# Nanobody mutations against the bacterial nucleoside diphosphate kinase regulator

The target, nucleoside diphosphate kinase regulator: MNARSIIVTEKDLGRLSALLRAQGEASGLDQEHLHDLQGELKRAVVVDAEDVPAGVVTMHSRVRVQDVATGESWTYTLVFPHDADIASGRLSVLAPLGTALLGYREGDEIEWRMPGGVRRVRILEVTRDVPGAKSTQATTAASEPAGSTEPSLPA

The starting nanobody, numbered sequentially along its chain: QVKLQESGGGLVQPGGSLRLSCASSVPISSFLFMGWYRQAPGKQRELVAGITSDGLIVYADSVKGRFTISRDDAKNTVFLQMNSLTTEDTAVYYCNALRYVRKEKYDYWGQGTQVTVSS

In silico complex, binder last:
């Protein structure tokens, strides 16, 4: 298998394609991660919603992530931009962390680009509102993390 | 074979309105995305507005609040209502549709309709 083949539903492919097409005209956002997402969408595996594998990050997944270096963790729900509200934990799929998470699985490590450099982030747990998609939960070590700096749209 | 036909362009004074139509030879429910692009002389083609099969709508910042995209699945037609037009809206407007069939992406384009806003 070659590098990333993200998994998306047909509906989400349409929505993401529309959003990325609109972003090309609205300059001023960090374009590199959006360009990467466009490439990933061209190679995406398109499935029905009920065929998305357990543990794979897709739209509206609740994702717990951990900074590999510090052990600090956060929980986000991956959403479309119009529903984004980082204070409520709703992370835009078009933000750098959102684009980096899409299509990865529990246990994967990804790179998150920030103004201060690149952080390595591990995906600890992925939960979705898909009937019958629950997996057996592992014991969590701590209560909800208190993140000092929340992810935001790139500066 | 998919064909897209634009209509409704023309000459209009600043502040005026036009309504563009894009008729499809196939059901528009089969497209993941339909949109309007425009291209002024010497400029790159740019997205103006788009609508997905499930009703997500996007607009370019330059047209928000002035333009409205809509669809009528029964008529296989997408519309662009353009209000408060300025000379900067002068361009050829193209209808576009995206379909995904058997893991292949297909973009379809109309031939374009001229919109001229002159003062």
């Amino acid at each position: 298998m070659n590098a990333r083949s993200i998994i998306v539903t047909e509906k989400d492919l349409g929505r993401l394609s529309a959003l990325l097409r609109a972003q090309g005209e609205a300059s001023g956002l960090d374009q590199e991660h959006l360009h990467d997402l466009q490439g990933e969408l061209k190679r995406a595996v398109v499935v029905d919603a009920e065929d998305v594998p357990a543990g794979v990050v897709t739209m509206h997944s609740r994702v717990r992530v951990q900074d590999v270096a510090t052990g600090e963790s956060w929980t986000y729900t991956l959403v479309f931009p119009h529903d984004a509200d980082i204070a409520s934990g709703r992370l835009s799929v078009l933000a750098p962390l959102g684009t980096a998470l899409l299509g990865y699985r529990e246990g994967d490590e990804i790179e998150w680009r920030m103004p201060g450099g690149v952080r390595r982030v591990r995906i600890l747990e992925v939960t979705r509102d898909v009937p019958g998609a629950k997996s057996t939960q592992a014991t969590t070590a701590a209560s909800e993390p208190a993140g000092s700096t929340e992810p935001s749209l790139p500066a | 074979q998919v064909k897209l036909q634009e209509s409704g362009g023309g000459l209009v004074q600043p502040g005026g309105s036009l309504r563009l139509s894009c008729a499809s030879s196939v059901p528009i429910s089969s497209f993941l995305f339909m949109g309007w692009y425009r291209q002024a002389p010497g400029k790159q083609r740019e997205l103006v507005a788009g609508i997905t099969s499930d009703g997500l709508i996007v607009y370019a910042d330059s047209v928000k609040g002035r333009f409205t995209i809509s669809r009528d699945d029964a008529k296989n037609t997408v519309f662009l209502q353009m209000n408060s037009l300025t000379t900067e809206d002068t361009a050829v407007y193209y209808c576009n549709a995206l379909r995904y069939v058997r893991k292949e992406k297909y973009d379809y384009w109309g031939q374009g309709t001229q919109v001229t806003v002159s003062s």

All structures and binding outcomes here are predictions from a modeled interface, not measurements.

## CDR1 and the surroundings of target R21

The first candidate combined F33->Y in the binder's CDR1 with N96->Q and D107->L in CDR3. F33 had rested against target A18 and R21, while N96 hydrogen-bonded to that arginine and D107 formed a salt bridge with it. The combination scored far below the starting sequence, which remained the parent. No reliable complex emerged, perhaps because so much of the arginine's environment changed at once.

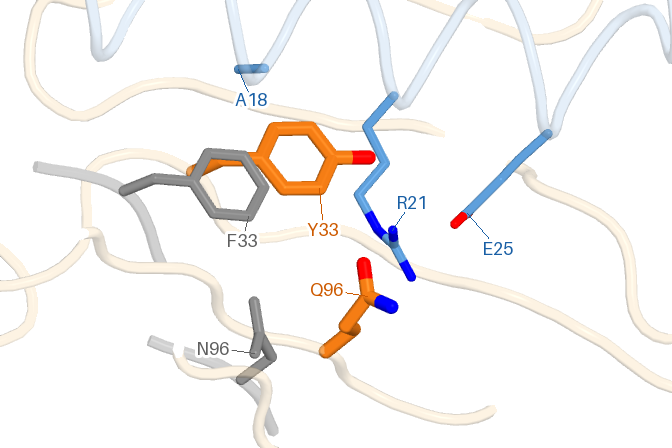
F33->Y and N96->Q near target A18, R21 and E25, with old side chains in gray, new ones in orange and target residues in blue. Here and below, any dashes link polar atoms that lie close in one sampled model; only those that persist from model to model count as bonds in the text.

Next, F33->V alone shrank the side chain lying against target A18 and R21. It was predicted to be helpful, and this became the parent sequence. Valine kept only the A18 contact, but binder K105 now met target L13 and hydrogen-bonded to the backbone of target L41. The benefit may have come from that CDR3 adjustment more than from valine itself.

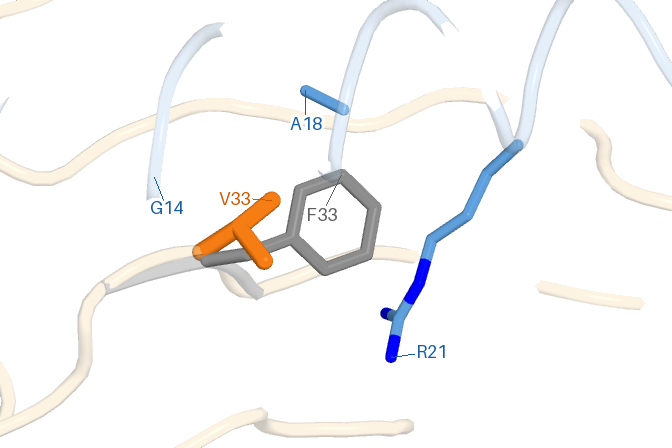
F33->V near target G14, A18 and R21, with the old binder laid onto the new pose.

L32->P replaced a CDR1 leucine that covered target E10, L13 and G14. The mutation was computed to be strongly unfavorable and was dropped. The binder found no dependable placement. Proline is shorter and restricts the backbone, which this particular parent may have been unable to compensate for.

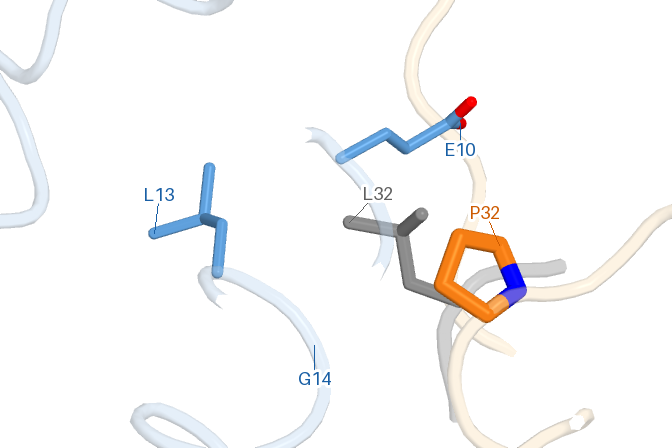
L32->P beside target E10, L13 and G14.

D107->Y exchanged the binder's salt-bridge partner for target R21 for an aromatic ring. This candidate scored below the parent sequence. Tyrosine only grazed the arginine, and binder K105 lost its hydrogen bond to target L41. A neutral ring was probably a poor substitute for the complementary charge.

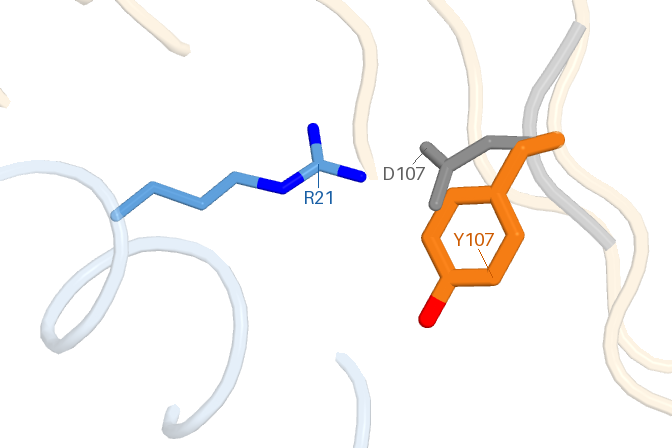
D107->Y beside target R21.

Three CDR3 mutations followed: L98->F, E104->L and D107->S. L98 had leaned on target R21, D107 had paired with its charge, and E104 had no lasting target contact. Together they were predicted to impair binding severely, leaving no credible pose. Losing the salt bridge and adding bulk beside the arginine were both plausible causes.

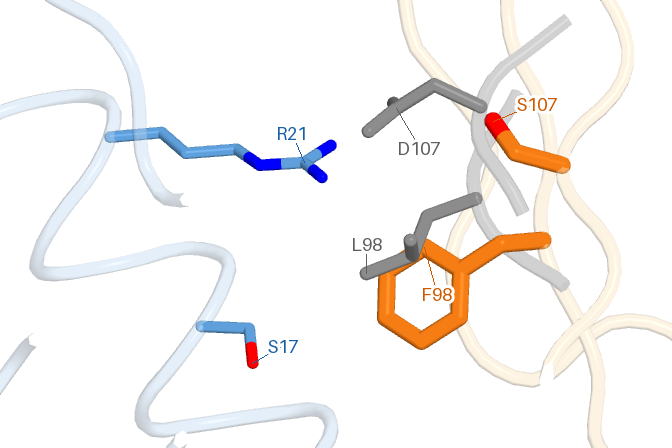
L98->F and D107->S near target S17 and R21.

Another candidate joined L98->F to V33->A and Y108->F. Binder L98 had contacted target R21 and V33 had contacted target A18, whereas Y108 had no regular partner on the target. It scored far below the parent sequence, and its placement was uncertain. Two rejected candidates now shared F98, which cast suspicion on the ring without isolating it.

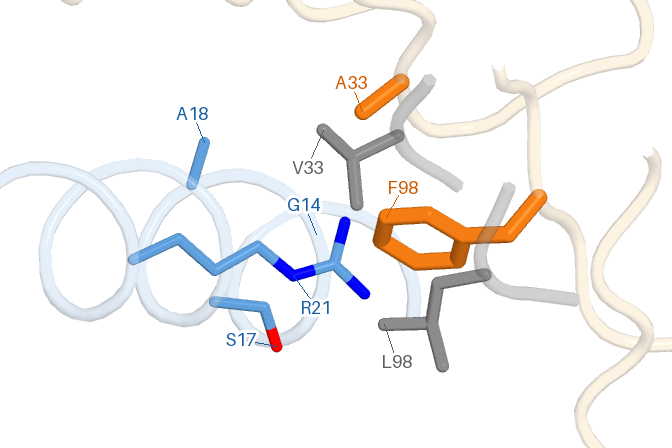
L98->F and V33->A near target G14, S17, A18 and R21.

## The loops along the target's K11–A22 helix

In CDR2, L56->V shortened the residue against target R15 and L19, while V58->F enlarged the one against target A18 and A22. The pair was predicted to be very harmful, and the parent sequence stayed. With no trustworthy complex, the reason could only be inferred: valine may have lacked reach, or phenylalanine may have crowded the flat alanine surface.

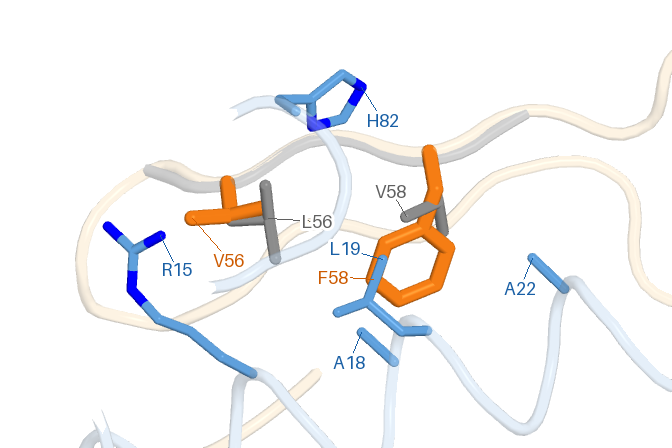
V58->F and L56->V near target R15, A18, L19, A22 and H82, with the variant laid onto the parent's pose.

L32->F and L98->K altered the binder's contacts with target E10, L13 and G14 and with target R21, respectively. This candidate was computed to be highly unfavorable and did not settle into a convincing pose. Lysine would have put a positive charge near the arginine, although the larger ring at position 32 could also have contributed.

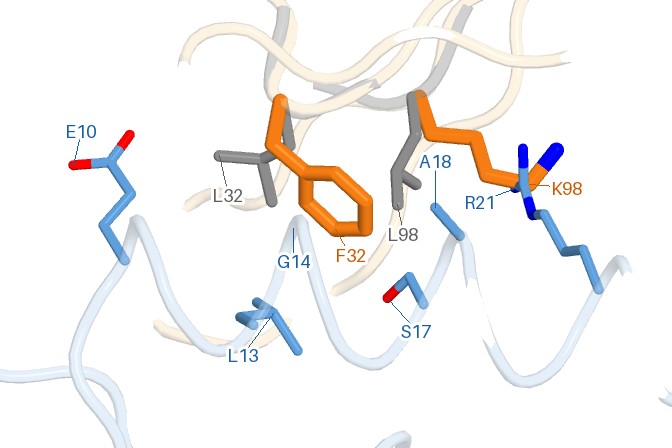
L32->F and L98->K near target E10, L13, G14, S17, A18 and R21, with the variant laid onto the parent's pose.

V33->I and D54->E each added one carbon. Binder V33 had touched target A18, and D54 in CDR2 had lain against target K11 while forming a salt bridge with target R15. The result scored far below the parent sequence, with no well-defined complex. The old contacts did not clearly explain this, but preserving chemical class was evidently not enough.

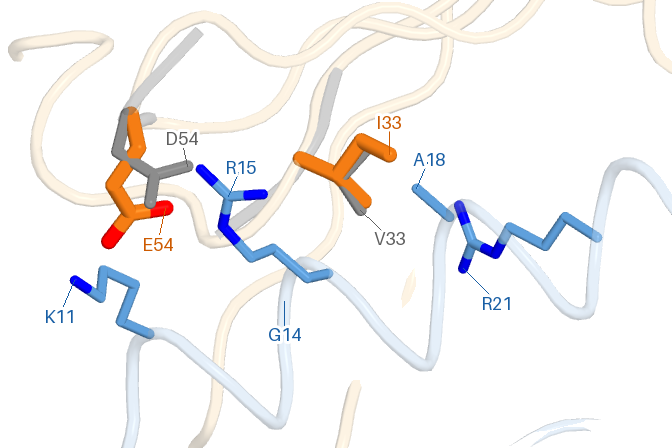
D54->E and V33->I near target K11, G14, R15, A18 and R21, with the variant laid onto the parent's pose.

The next candidate carried D54->S, V58->I and K105->E. D54 had engaged target K11 and R15, V58 had covered target A18 and A22, and K105 had reached target L13 and the L41 backbone. The set was predicted to impair binding greatly and yielded no reliable pose. Serine cannot form a salt bridge, and glutamate cannot donate a hydrogen bond as lysine does, so polar links may have been lost in both loops.

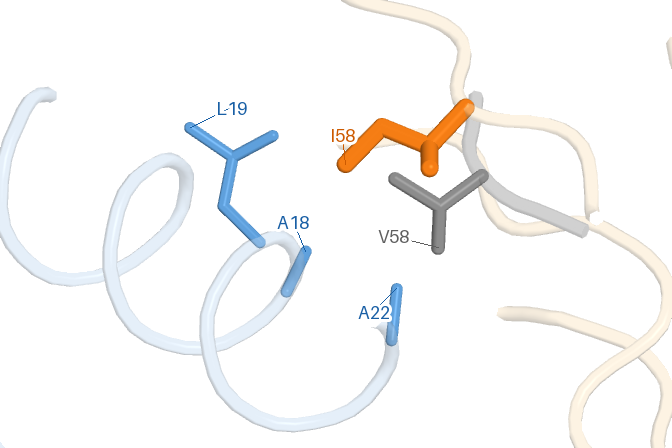
V58->I near target A18, L19 and A22.

## CDR3 and its neighbors

N96->E put an acid where the binder's asparagine had hydrogen-bonded to target R21. The mutation was computed to be unfavorable and was not kept. Glutamate did form a salt bridge with the arginine, but binder L32 lost target G14 and binder K105 lost target L13. Fitting the longer side chain probably cost more than the new charge pair returned.

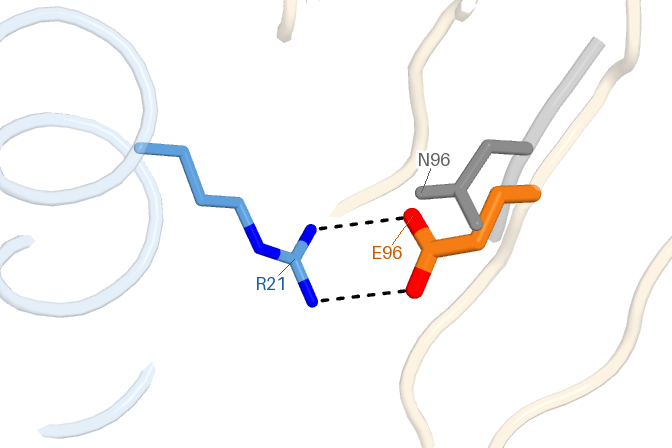
N96->E beside target R21.

Y106->M changed a CDR3 residue that had no persistent contact with the target. It was predicted to be harmful. Methionine made no lasting contact either, but the pose shifted: binder K105 left target L13 and L41 and approached the like charge of target R21. The tyrosine may have helped indirectly by holding the loop in shape.

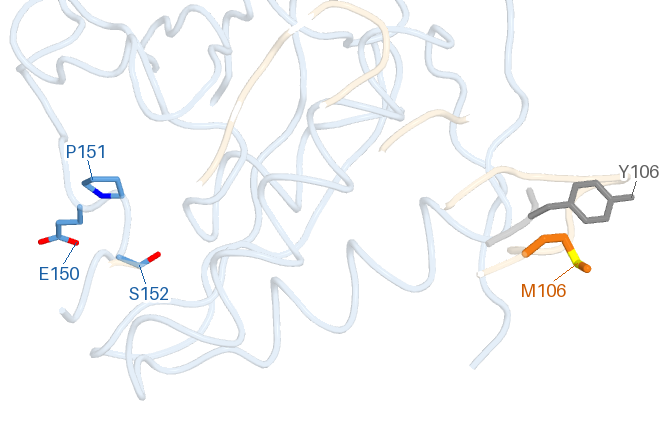
Y106->M with target E150, P151 and S152.

L56->F, N96->Q and Y100->G came together. L56 had lain against target R15 and L19, N96 had bonded to target R21, and Y100 in CDR3 had covered target L13 and V46. The candidate scored below the parent sequence. In its shifted pose, F56 kept both partners, but Q96 merely brushed R21, G100 hardly reached target E10, and binder L32 lost target G14. The missing ring and hydrogen bond were likely costs, though neither was isolated.

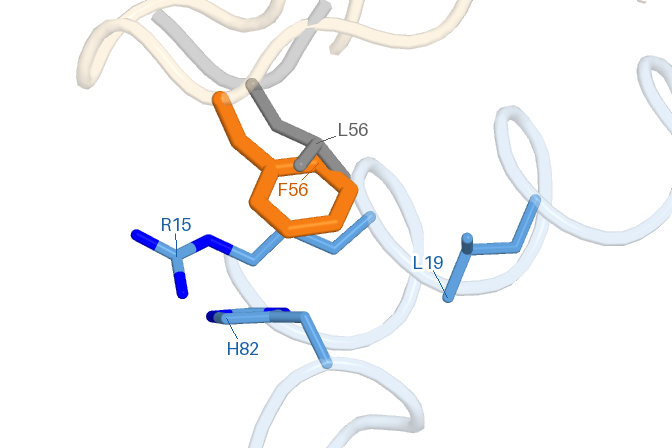
L56->F near target R15, L19 and H82.

## Across the three loops

L32->P returned, now with L56->M and K105->Q. In the parent, L32 had covered target E10, L13 and G14, L56 had met target R15 and L19, and K105 had touched target L13 and bonded to the target's L41 backbone. The combination was predicted to improve binding greatly and became the parent sequence, with V33 still in place.

P32 touched only E10, and M56 kept leucine's partners. Q105 lay against target L13 and K42 and hydrogen-bonded to the backbones of L41 and K42. Binder L98 also gained L13, and binder Y100 bonded to the backbone of target V46. A neutral amide plausibly suited the region near K42 better than another positive charge, but no single mutation could take the credit. Proline's earlier result had evidently depended on its context.

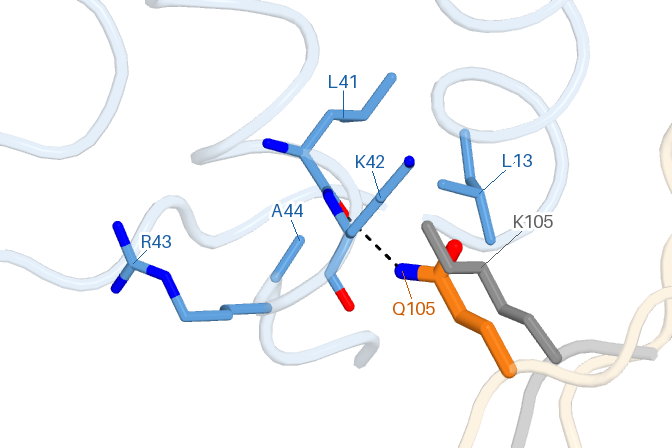
K105->Q near target L13, L41, K42, R43 and A44.

V33->F restored the original ring where valine now touched target G14 and A18, and V101->A trimmed a CDR3 residue with no steady partner. The pair was computed to be favorable, and both mutations entered the parent sequence. F33 contacted target A18 and R21, while A101 still made no lasting contact. With CDR3 attached differently, the ring's reach to R21 may have become an advantage, although a contribution from alanine could not be excluded.

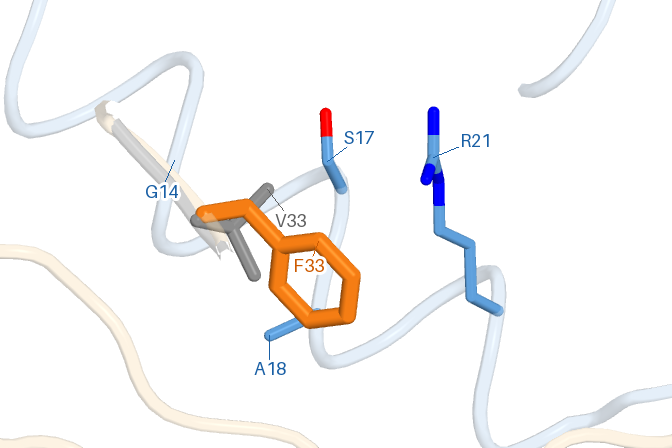
V33->F near target G14, S17, A18 and R21.

## CDR2 and the target's V46 edge

T52->Y and Y100->W enlarged two binder residues. T52 in CDR2 had sat against target G14 and R15, and Y100 had contacted target L13 and V46 while bonding to the V46 backbone. The candidate scored far below the parent sequence and lacked a dependable pose. Tyrosine may have been too large against the helix, and tryptophan could not offer the old hydroxyl.

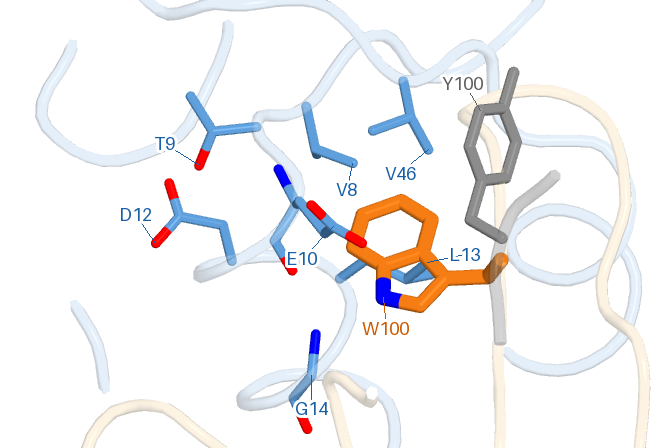
Y100->W near target V8, T9, E10, D12, L13, G14 and V46, with the variant laid onto the parent's pose.

T52->Y was then combined with S30->T and Y100->M. Binder S30 in CDR1 had only skimmed target E10, T52 had met target G14 and R15, and Y100 had engaged target L13 and V46. These mutations were predicted to be severely harmful, and no credible complex formed. Crowding at position 52 again seemed plausible, but both candidates carrying Y52 had also given up Y100.

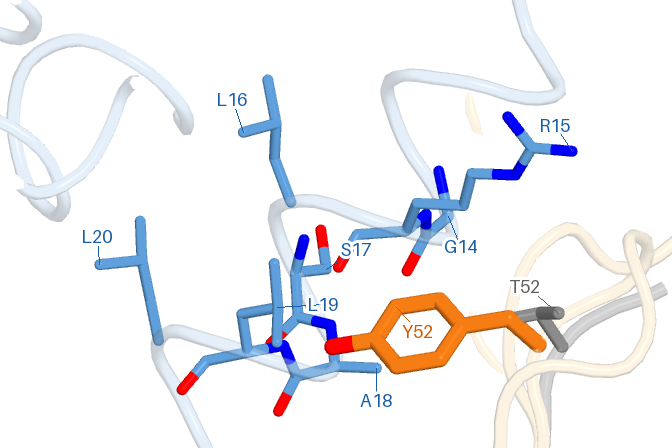
T52->Y near target G14, R15, L16, S17, A18, L19 and L20, with the variant laid onto the parent's pose.

V58->A shortened the binder residue over target A18 and A22, while Y100->R replaced the ring that met target L13 and V46. The pair was computed to be unfavorable, so the parent sequence stood. R100 kept the V46 contact and backbone bond and formed salt bridges with target E10 and D48, but it left L13. A58 no longer reached A22. Binder Q105 gained backbone bonds with target K42 and A44 and lost the one with L41. The new polar links apparently did not make up for the lost hydrophobic contact.

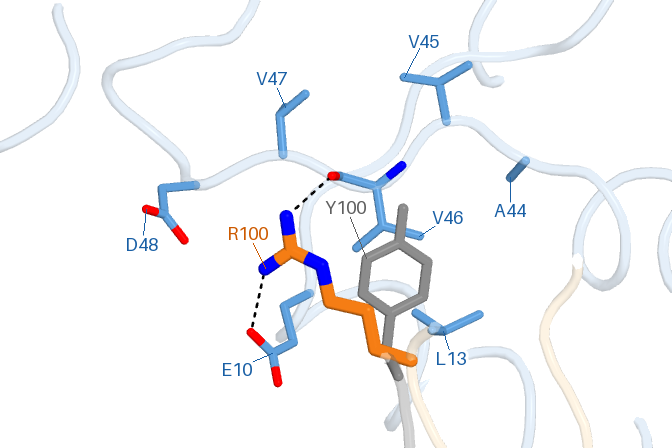
Y100->R near target E10, L13, A44, V45, V46, V47 and D48.

## What the target wants from a binder

The best design carried L32->P, L56->M, V101->A and K105->Q, with F33 restored. It scored far above the starting nanobody and had a confidently modeled interface.

Its sequence: QVKLQESGGGLVQPGGSLRLSCASSVPISSFPFMGWYRQAPGKQRELVAGITSDGMIVYADSVKGRFTISRDDAKNTVFLQMNSLTTEDTAVYYCNALRYARKEQYDYWGQGTQVTVSS

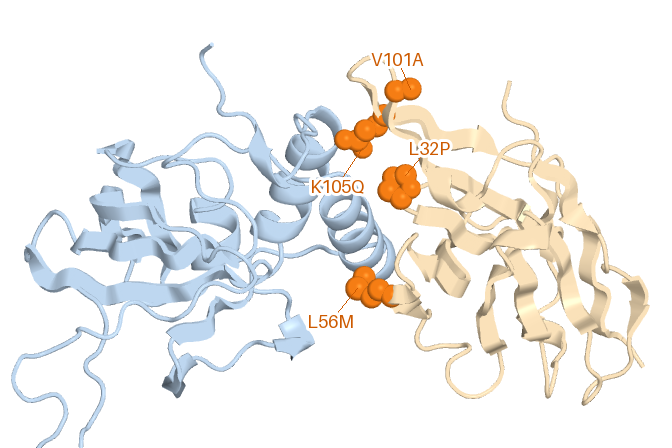
The final complex, with the target in pale blue, the binder in pale orange and side chains that differ from the start as orange spheres.

Along the target's helix, the predictions favor a close, largely hydrophobic fit: binder P32 at E10, compact T52 at G14 and R15, M56 at R15 and L19, and V58 over A18 and A22. Binder F33 and framework L47 flank target R21, although the choice between phenylalanine and valine at 33 seems to depend on the rest of the sequence.

For the target's arginines, they favor short polar partners: binder D54 for R15, and N96 with D107 for R21. Around target L13, they favor binder L98, a tyrosine at 100 that also bonds to the V46 backbone, and a neutral glutamine at 105 that bonds to the L41 and K42 backbones.

The predictions argue against removing the acid at binder position 107, lengthening N96 or replacing Y106 with methionine. Less certainly, because the mutations came in groups, they disfavor rings at 52, 58 and 98, a positive charge near target R21, and giving up Y100. Above all, they favor keeping the existing fit over adding a salt bridge at its expense.